# Shaping an antibody Fv against a bacilliredoxin

The target, a bacterial BrxA/BrxB family bacilliredoxin: MKNMIENGSSVIMVNSVCGCAAANARPGVISSLNNEKTPNNLFTVFAGVDREATDSARELMFPFPPSSPCIALFKDGELVHMLERHHIEGRDASLISENLKQAYDEFC

The starting Fv: VH: QVQLVQSGAEVKKPGASVKVSCKASGYRFRRRAIHWVRQAPGQGLEWMGYIRPKDGDTKYNEKFRGKATMTSDTSASTAYMELSSLRSDDTAVYYCARIDLQIFAFIYWGQGTTVTVSS VL: DIVMTQSPSTLSASVGDRVTITCKASQDNSFLLAWYQQKPGKAPKLLISDGSVLQSGVPSRFSGSGSGTEFTLTISSLQPDDFATYFCQQNDDYPSTFGQGTKLEIK

Here is the predicted structure of the unmutated complex.
Amino acid sequence: MKNMIENGSSVIMVNSVCGCAAANARPGVISSLNNEKTPNNLFTVFAGVDREATDSARELMFPFPPSSPCIALFKDGELVHMLERHHIEGRDASLISENLKQAYDEFC
Amino acid sequence: QVQLVQSGAEVKKPGASVKVSCKASGYRFRRRAIHWVRQAPGQGLEWMGYIRPKDGDTKYNEKFRGKATMTSDTSASTAYMELSSLRSDDTAVYYCARIDLQIFAFIYWGQGTTVTVSS
Amino acid sequence: DIVMTQSPSTLSASVGDRVTITCKASQDNSFLLAWYQQKPGKAPKLLISDGSVLQSGVPSRFSGSGSGTEFTLTISSLQPDDFATYFCQQNDDYPSTFGQGTKLEIK
Repeated sequence: MKNMIENGSSVIMVNSVCGCAAANARPGVISSLNNEKTPNNLFTVFAGVDREATDSARELMFPFPPSSPCIALFKDGELVHMLERHHIEGRDASLISENLKQAYDEFC
Repeated sequence: QVQLVQSGAEVKKPGASVKVSCKASGYRFRRRAIHWVRQAPGQGLEWMGYIRPKDGDTKYNEKFRGKATMTSDTSASTAYMELSSLRSDDTAVYYCARIDLQIFAFIYWGQGTTVTVSS
Repeated sequence: DIVMTQSPSTLSASVGDRVTITCKASQDNSFLLAWYQQKPGKAPKLLISDGSVLQSGVPSRFSGSGSGTEFTLTISSLQPDDFATYFCQQNDDYPSTFGQGTKLEIK
């Protein structure tokens, strides 16, 4: 995973079984791709199912503690934007999408 | 330092229009939405909507749809909010504001523009 | 629209007092609130985001808490600079909505 995000812009989404991953995070990320600037890569991992991939993704998100769901934007291997569970839970997917689009406009 | 500097106070008659400006500095203007917030005298704050300077995309609180028109001029790093068909209950202070992406809350505010509508 | 209802509307207190301002949401959407301070003739100032995250430069006597539909802003020991109007805000659903405000006055 580290090599795959080393160049360009990448979004990593850590999924979970929680309703907010399905209702908020995934629709927010998908909708955010309807933007002039978008990340070069999108990666998804599923916490609690894909342990090795999830652990690898979380290492890249240091110093943030583990969060699921979460959405992380990288530019040239560096974490530049992070949405944790508390940003996602309860928040309409359109607000998450608009936040991500603005992050893409800045970093992508 | 991020700054939002608004145009000066306006006094208008009912039926007129007013265009409030918000000049941004200290960041790349096209990269962040500018929000507008109304505060009627002695009352609370009302979110009116936002504009994305990059593409002109807007979102309005339905309460202000048809009353407010939000535009921007990227070359001047300035957002505008125009109120049409002014009534006395449009008398308020109008703020522009911007979020920080990590916070989902308004950390940067203009100084406010007082619009007074009187006959 | 999500209605945010603050109580009390006005609160009289003395320097050194502990005060609590409550904000109730019309729905439980598992969201967290922002809190703002506003002094006469000035723009609002963000104090707390995400329910409890203190903003840079805000004194530690301010704290936020709550979940579900009930949220509080607490000032542990009032200072003269704290007499102002306070607003809560949800920015989880469009339209974003604010509480009607609580005016904190010197007794």

Binder residues carry H: for heavy chain or L: for light chain, and target residues have no prefix. Numbering is sequential along each chain.

The site includes a strand (H81 to L83), helical H86 and H87, a loop (E89 to D92), a helical stretch (S94 to F107) and another loop (N35 to K37). All structures and binding effects described here are computed predictions, not laboratory results. Each candidate is compared with the incumbent, the best design so far.

## Candidate 1

Problem: What does L:S30->V do in CDR-L1?

Solution: It ranks far worse. The serine rests against E89, whereas the valine design cannot be placed reliably on the target. A branched, greasy side chain may be awkward beside this charged loop.

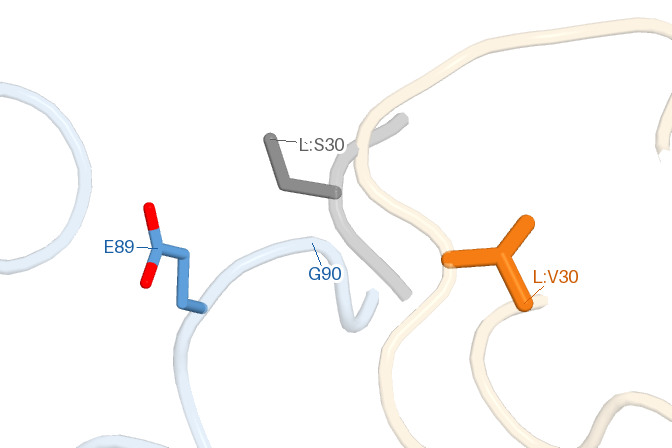
L:S30->V beside E89 and G90, with the old side chain gray, the new one orange and target residues blue. These views use one predicted model apiece and draw its polar contacts as dashes; the text goes by what most predictions agree on, which may be fewer bonds.

## Candidate 2

Problem: How does H:R31->H fare in CDR-H1?

Solution: It ranks better and becomes the incumbent. Arginine lies against E106, while histidine touches both D105 and E106, although H:L101 loses contact with H81. The compact ring may fit this acidic part of the helix more closely.

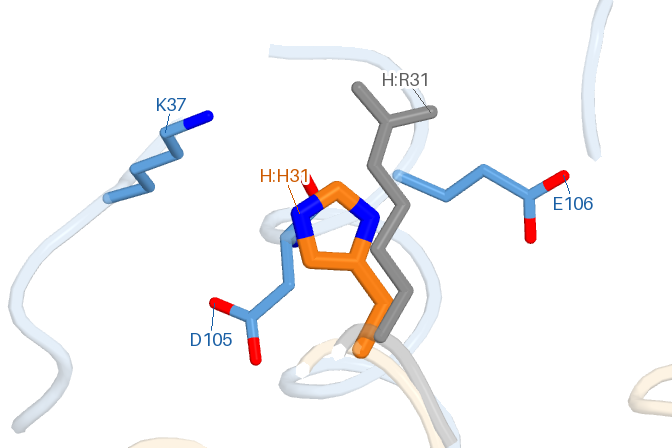
H:R31->H with K37, D105 and E106.

## Candidate 3

Problem: What follows from H:L101->I/H:F104->K/L:F31->S, spanning CDR-H3 and CDR-L1?

Solution: The combination ranks far worse, with no dependable pose. In the incumbent, H:L101 nestles against N99, Q102 and A103, and H:F104 against L83, H87, R91 and N99. L:F31 has no consistent partner. Lysine near R91 could be repelled, but the three effects cannot be separated.

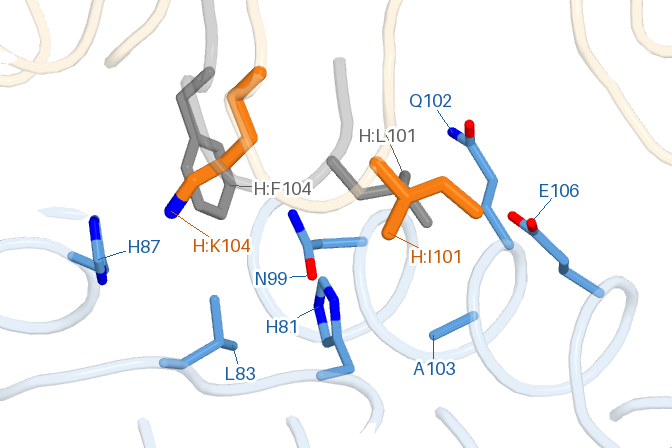
H:L101->I/H:F104->K among L83, H87, N99, Q102 and A103.

## Candidate 4

Problem: L:D50->E lengthens an acid in CDR-L2. What happens?

Solution: The design ranks worse. A hydrogen bond to H87 replaces packing against H86. Elsewhere, L:N29 meets G90 and H:D57 approaches the like-charged E98. The longer acid may shift the interface at a cost the new bond does not repay.

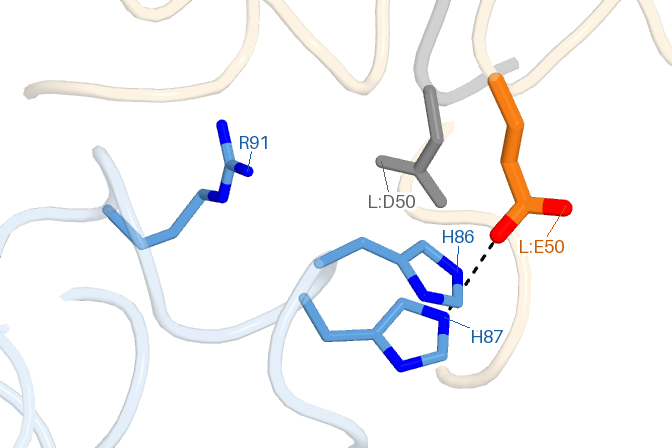
L:D50->E near H86, H87 and R91.

## Candidate 5

Problem: What comes of making a CDR-L1 side chain polar with L:L32->N?

Solution: It ranks about the same and is not kept. Leucine only grazes H86, and asparagine only grazes H86 and R91, while L:S30 loses its packing against E89. Neither residue at L:32 appears to contribute much in this setting.

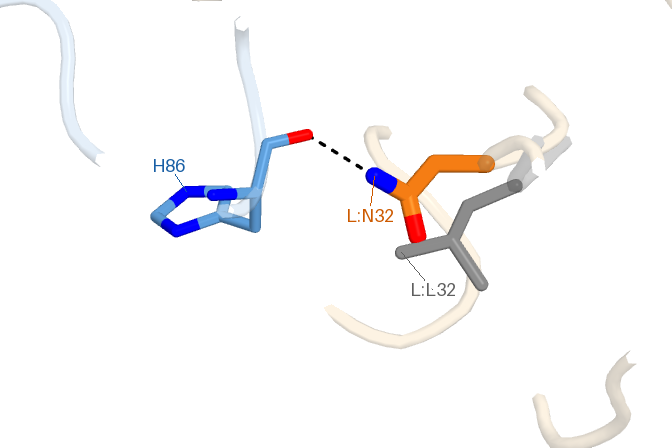
L:L32->N beside H86.

## Candidate 6

Problem: How does CDR-H3 respond to H:F104->I?

Solution: This candidate ranks far worse. Phenylalanine spans L83, H87, R91 and N99, but isoleucine retains only H87. In addition, L:L32 meets R91, L:S30 leaves E89 and H:D57 nears E98. The broad aromatic ring probably fills a space that isoleucine cannot.

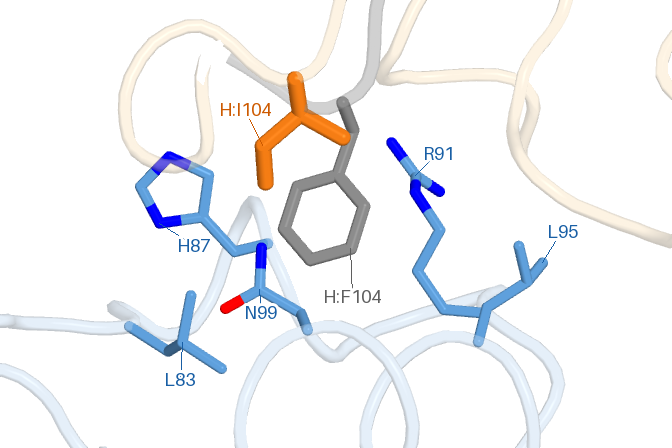
H:F104->I among L83, H87, R91 and N99.

## Candidate 7

Problem: Where does H:F104->V rank?

Solution: It ranks far worse. No trustworthy pose emerges once valine replaces the ring lying between L83, H87, R91 and N99. Together with the isoleucine result, this suggests that size and shape matter here beyond hydrophobicity.

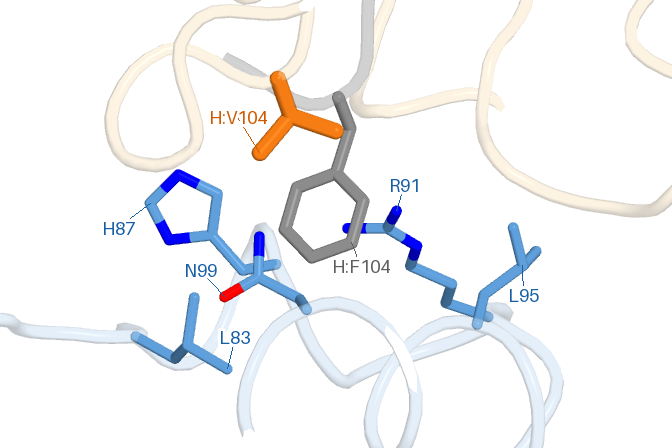
H:F104->V with L83, H87, R91 and N99.

## Candidate 8

Problem: What is the effect of H:R32->S/L:S30->N/L:L32->V, in CDR-H1 and CDR-L1?

Solution: The trio ranks far worse, and its placement is uncertain. In the incumbent, H:R32 touches Q102 and forms a salt bridge with E106, L:S30 meets E89, and L:L32 brushes H86. Serine cannot make that salt bridge, a plausible cause, though the light-chain changes may share the blame.

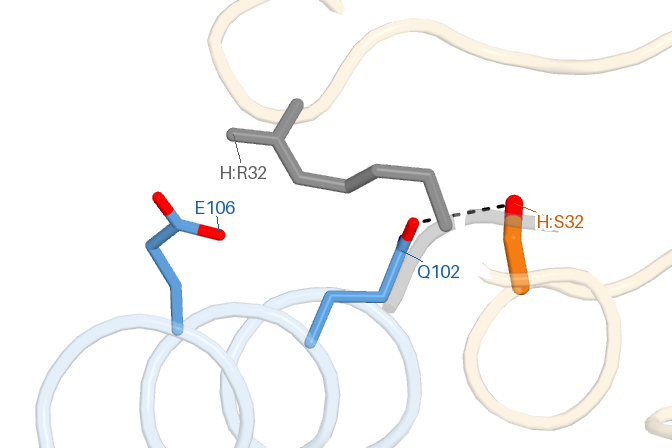
H:R32->S near Q102 and E106.

## Candidate 9

Problem: H:L101->Q puts an amide into CDR-H3. How does it do?

Solution: It ranks far worse, yielding no reliable complex. Leucine fits against N99, Q102 and A103 while its backbone hydrogen-bonds to N99. Glutamine has the same backbone groups, so the likely loss is the nonpolar packing that seats the loop on the helix.

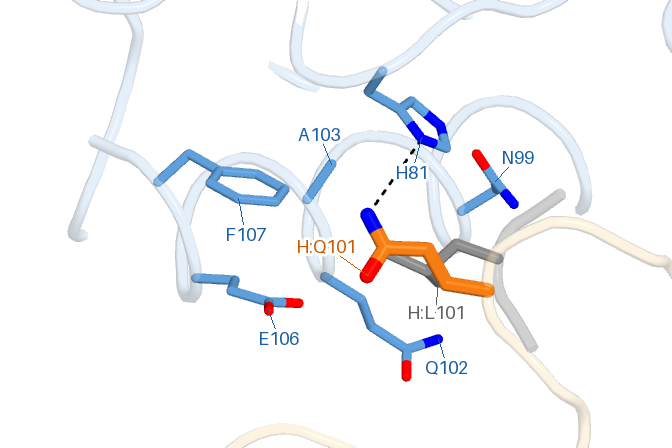
H:L101->Q with H81, N99, Q102 and A103.

## Candidate 10

Problem: How does H:H31->Y/H:L101->N/H:Q102->Y, across CDR-H1 and CDR-H3, compare?

Solution: It ranks far worse and lacks a convincing pose. The changes affect the histidine against D105 and E106, the leucine on the helix, and the glutamine whose backbone bonds to H87. A polar residue at H:101 echoes candidate 9, but either bulky tyrosine could also interfere.

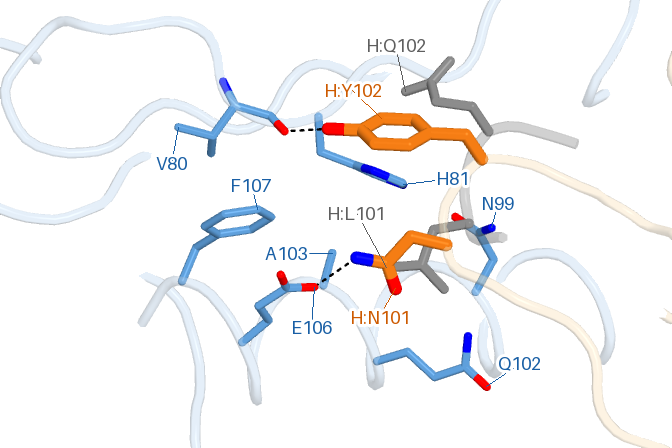
H:L101->N/H:Q102->Y among H81, N99, Q102 and A103.

## Candidate 11

Problem: What does exchanging basic residues in CDR-H2, H:K54->R, do?

Solution: Arginine ranks better and is carried forward. Lysine forms salt bridges with E36 and D105. Arginine gives up E36, keeps the D105 bridge, hydrogen-bonds to the D105 backbone and lies against K37, while H:L101 regains H81. The guanidinium's fuller engagement of D105 may outweigh the like charges now close together, H:R54 with K37 and H:D57 with E98.

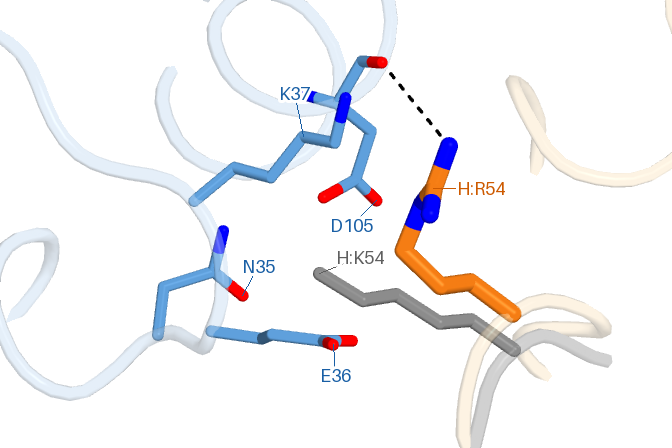
H:K54->R beside E36, K37 and D105.

## Candidate 12

Problem: L:S30->K adds a positive charge to CDR-L1. What results?

Solution: The ranking hardly moves, and serine stays. In this incumbent, serine merely skims E89 and G90. Lysine rests against E89 without forming a salt bridge. Compared with valine, it suggests that this position accepts a flexible, polar side chain more readily.

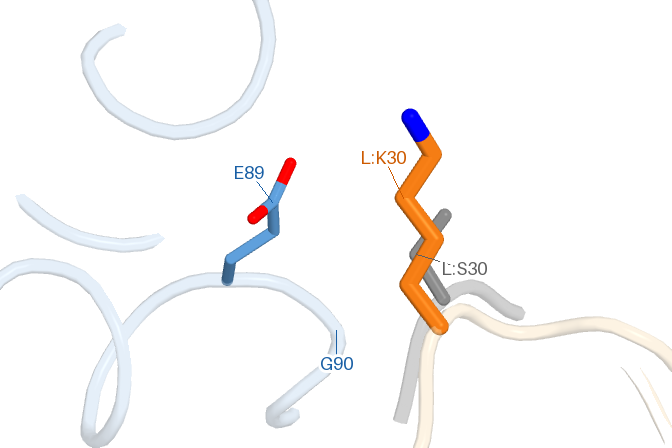
L:S30->K near E89 and G90.

## Candidate 13

Problem: How does H:R52->L fare in CDR-H2?

Solution: Leucine ranks worse. Arginine hydrogen-bonds to N35 and forms salt bridges with E98 and D105, despite lying against the positive K101. Leucine only brushes Q102, and a new hydrogen bond from H:H31 to E106 does not compensate. Reach and positive charge both seem useful here.

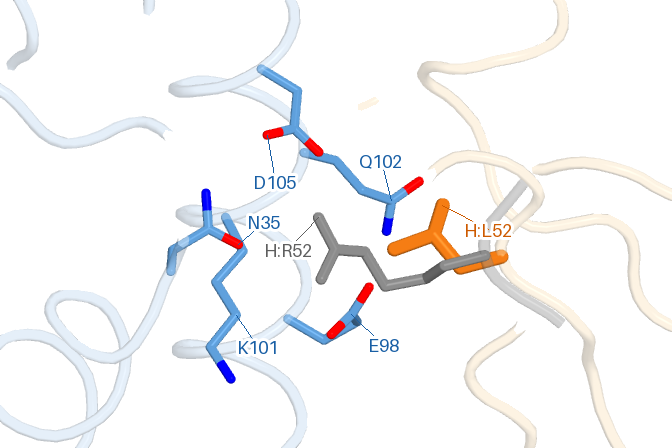
H:R52->L among N35, E98, K101, Q102 and D105.

## Candidate 14

Problem: What happens when H:R32->D reverses a charge in CDR-H1?

Solution: The design ranks far worse and has no credible pose. Arginine pairs with E106, which aspartate would probably repel. Made alone, this change strengthens the suspicion from candidate 8 that the salt bridge matters.

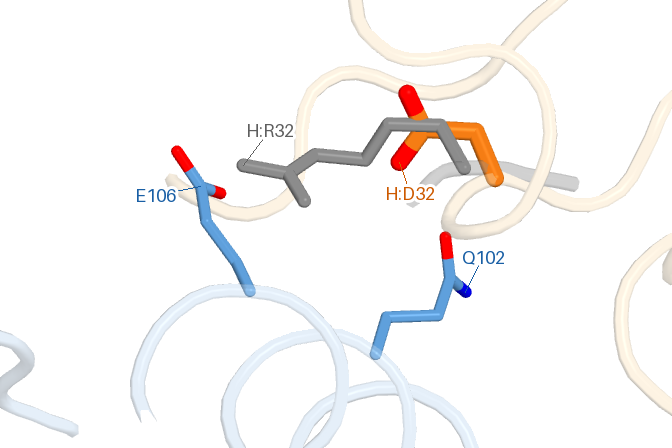
H:R32->D with Q102 and E106.

## Candidate 15

Problem: What follows from L:F31->T/L:L32->N/L:D92->S, in CDR-L1 and CDR-L3?

Solution: The set ranks better and becomes the incumbent. Where L:L32 has no steady partner, L:N32 hydrogen-bonds to the backbones of E89 and G90, and both bonds to and lies against R91. L:S92 gives up aspartate's salt bridge with R91, bonds to the G90 backbone and keeps the backbone pairing with target D92. At L:31, a glancing touch moves from G90 to H86.

Elsewhere, H:R32 meets Q102, L:D93 meets target D92, and H:D57 no longer crowds E98. Since L:L32->N alone makes little difference in candidate 5, its companions may help it reach the loop, but no single change can take the credit.

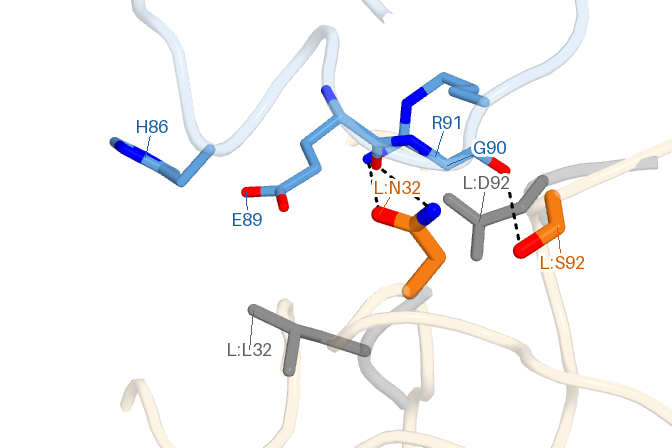
L:L32->N/L:D92->S beside H86, E89, G90 and R91.

## Candidate 16

Problem: H:Q102->S shortens a CDR-H3 side chain. Where does it rank?

Solution: It ranks roughly level and is not adopted. Glutamine hydrogen-bonds to H81 and the M82 backbone, and through its own backbone to H87, whereas serine scarcely reaches H87. The contacts do not explain why this costs so little.

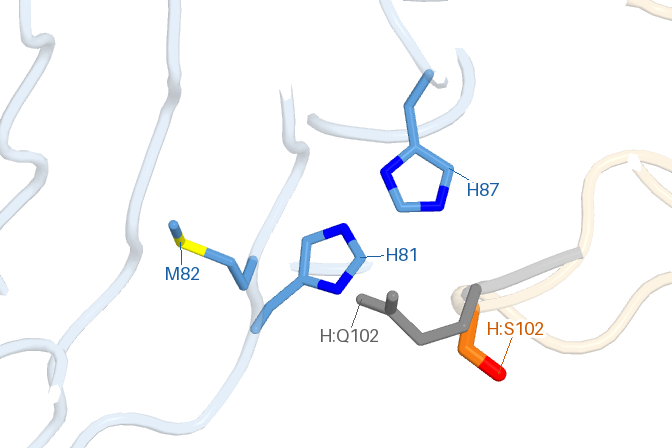
H:Q102->S near H81, M82 and H87.

## Candidate 17

Problem: What does the isomer swap H:I99->L do in CDR-H3?

Solution: The two designs rank about equally, so the incumbent stands. Isoleucine lightly touches N99 and Q102, and leucine makes no lasting target contact. There seems to be little interaction here to lose.

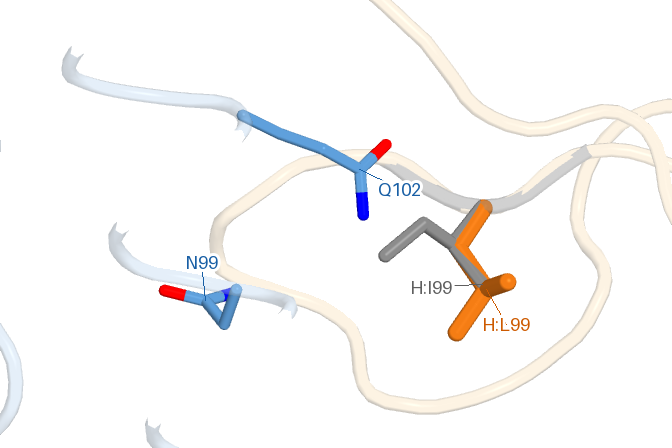
H:I99->L beside N99 and Q102.

## The resulting design

Candidate 15 is the overall best: VH: QVQLVQSGAEVKKPGASVKVSCKASGYRFRHRAIHWVRQAPGQGLEWMGYIRPRDGDTKYNEKFRGKATMTSDTSASTAYMELSSLRSDDTAVYYCARIDLQIFAFIYWGQGTTVTVSS VL: DIVMTQSPSTLSASVGDRVTITCKASQDNSTNLAWYQQKPGKAPKLLISDGSVLQSGVPSRFSGSGSGTEFTLTISSLQPDDFATYFCQQNSDYPSTFGQGTKLEIK

It carries H:R31->H/H:K54->R/L:F31->T/L:L32->N/L:D92->S, ranks far better than the start and has a confidently predicted interface.

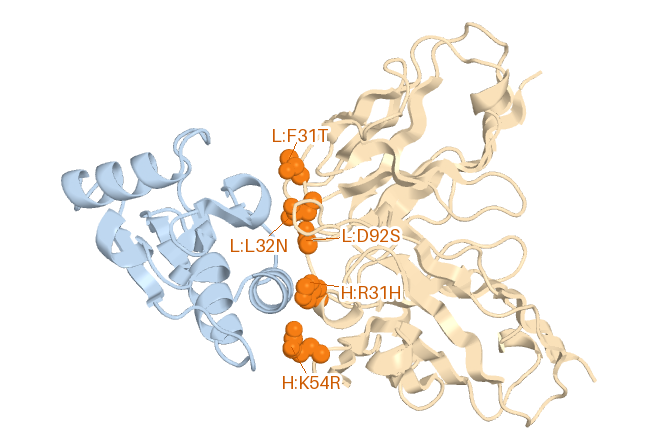
The whole final complex, with the target pale blue, the binder pale orange and side chains that differ from the start as orange spheres.

## What this target wants

The predictions favor a nonpolar center in CDR-H3, with an aromatic ring at H:104 against L83, H87, R91 and N99, and leucine at H:101 against H81, Q102 and A103. Along the acidic helix, they favor arginine at H:32 for E106, at H:52 for E98 and D105, and at H:54 for D105, with histidine at H:31.

Around the E89 to D92 loop, they favor the small polar set of L:T31, L:N32 and L:S92, taken together, with the latter two bonding to the target backbone. H:99 and H:102 each tolerate the single change tried.

For predicted binding, avoid aliphatic replacements at H:104, amides at H:101, loss of positive charge at H:32 or H:52, valine at L:30 and a longer acid at L:50.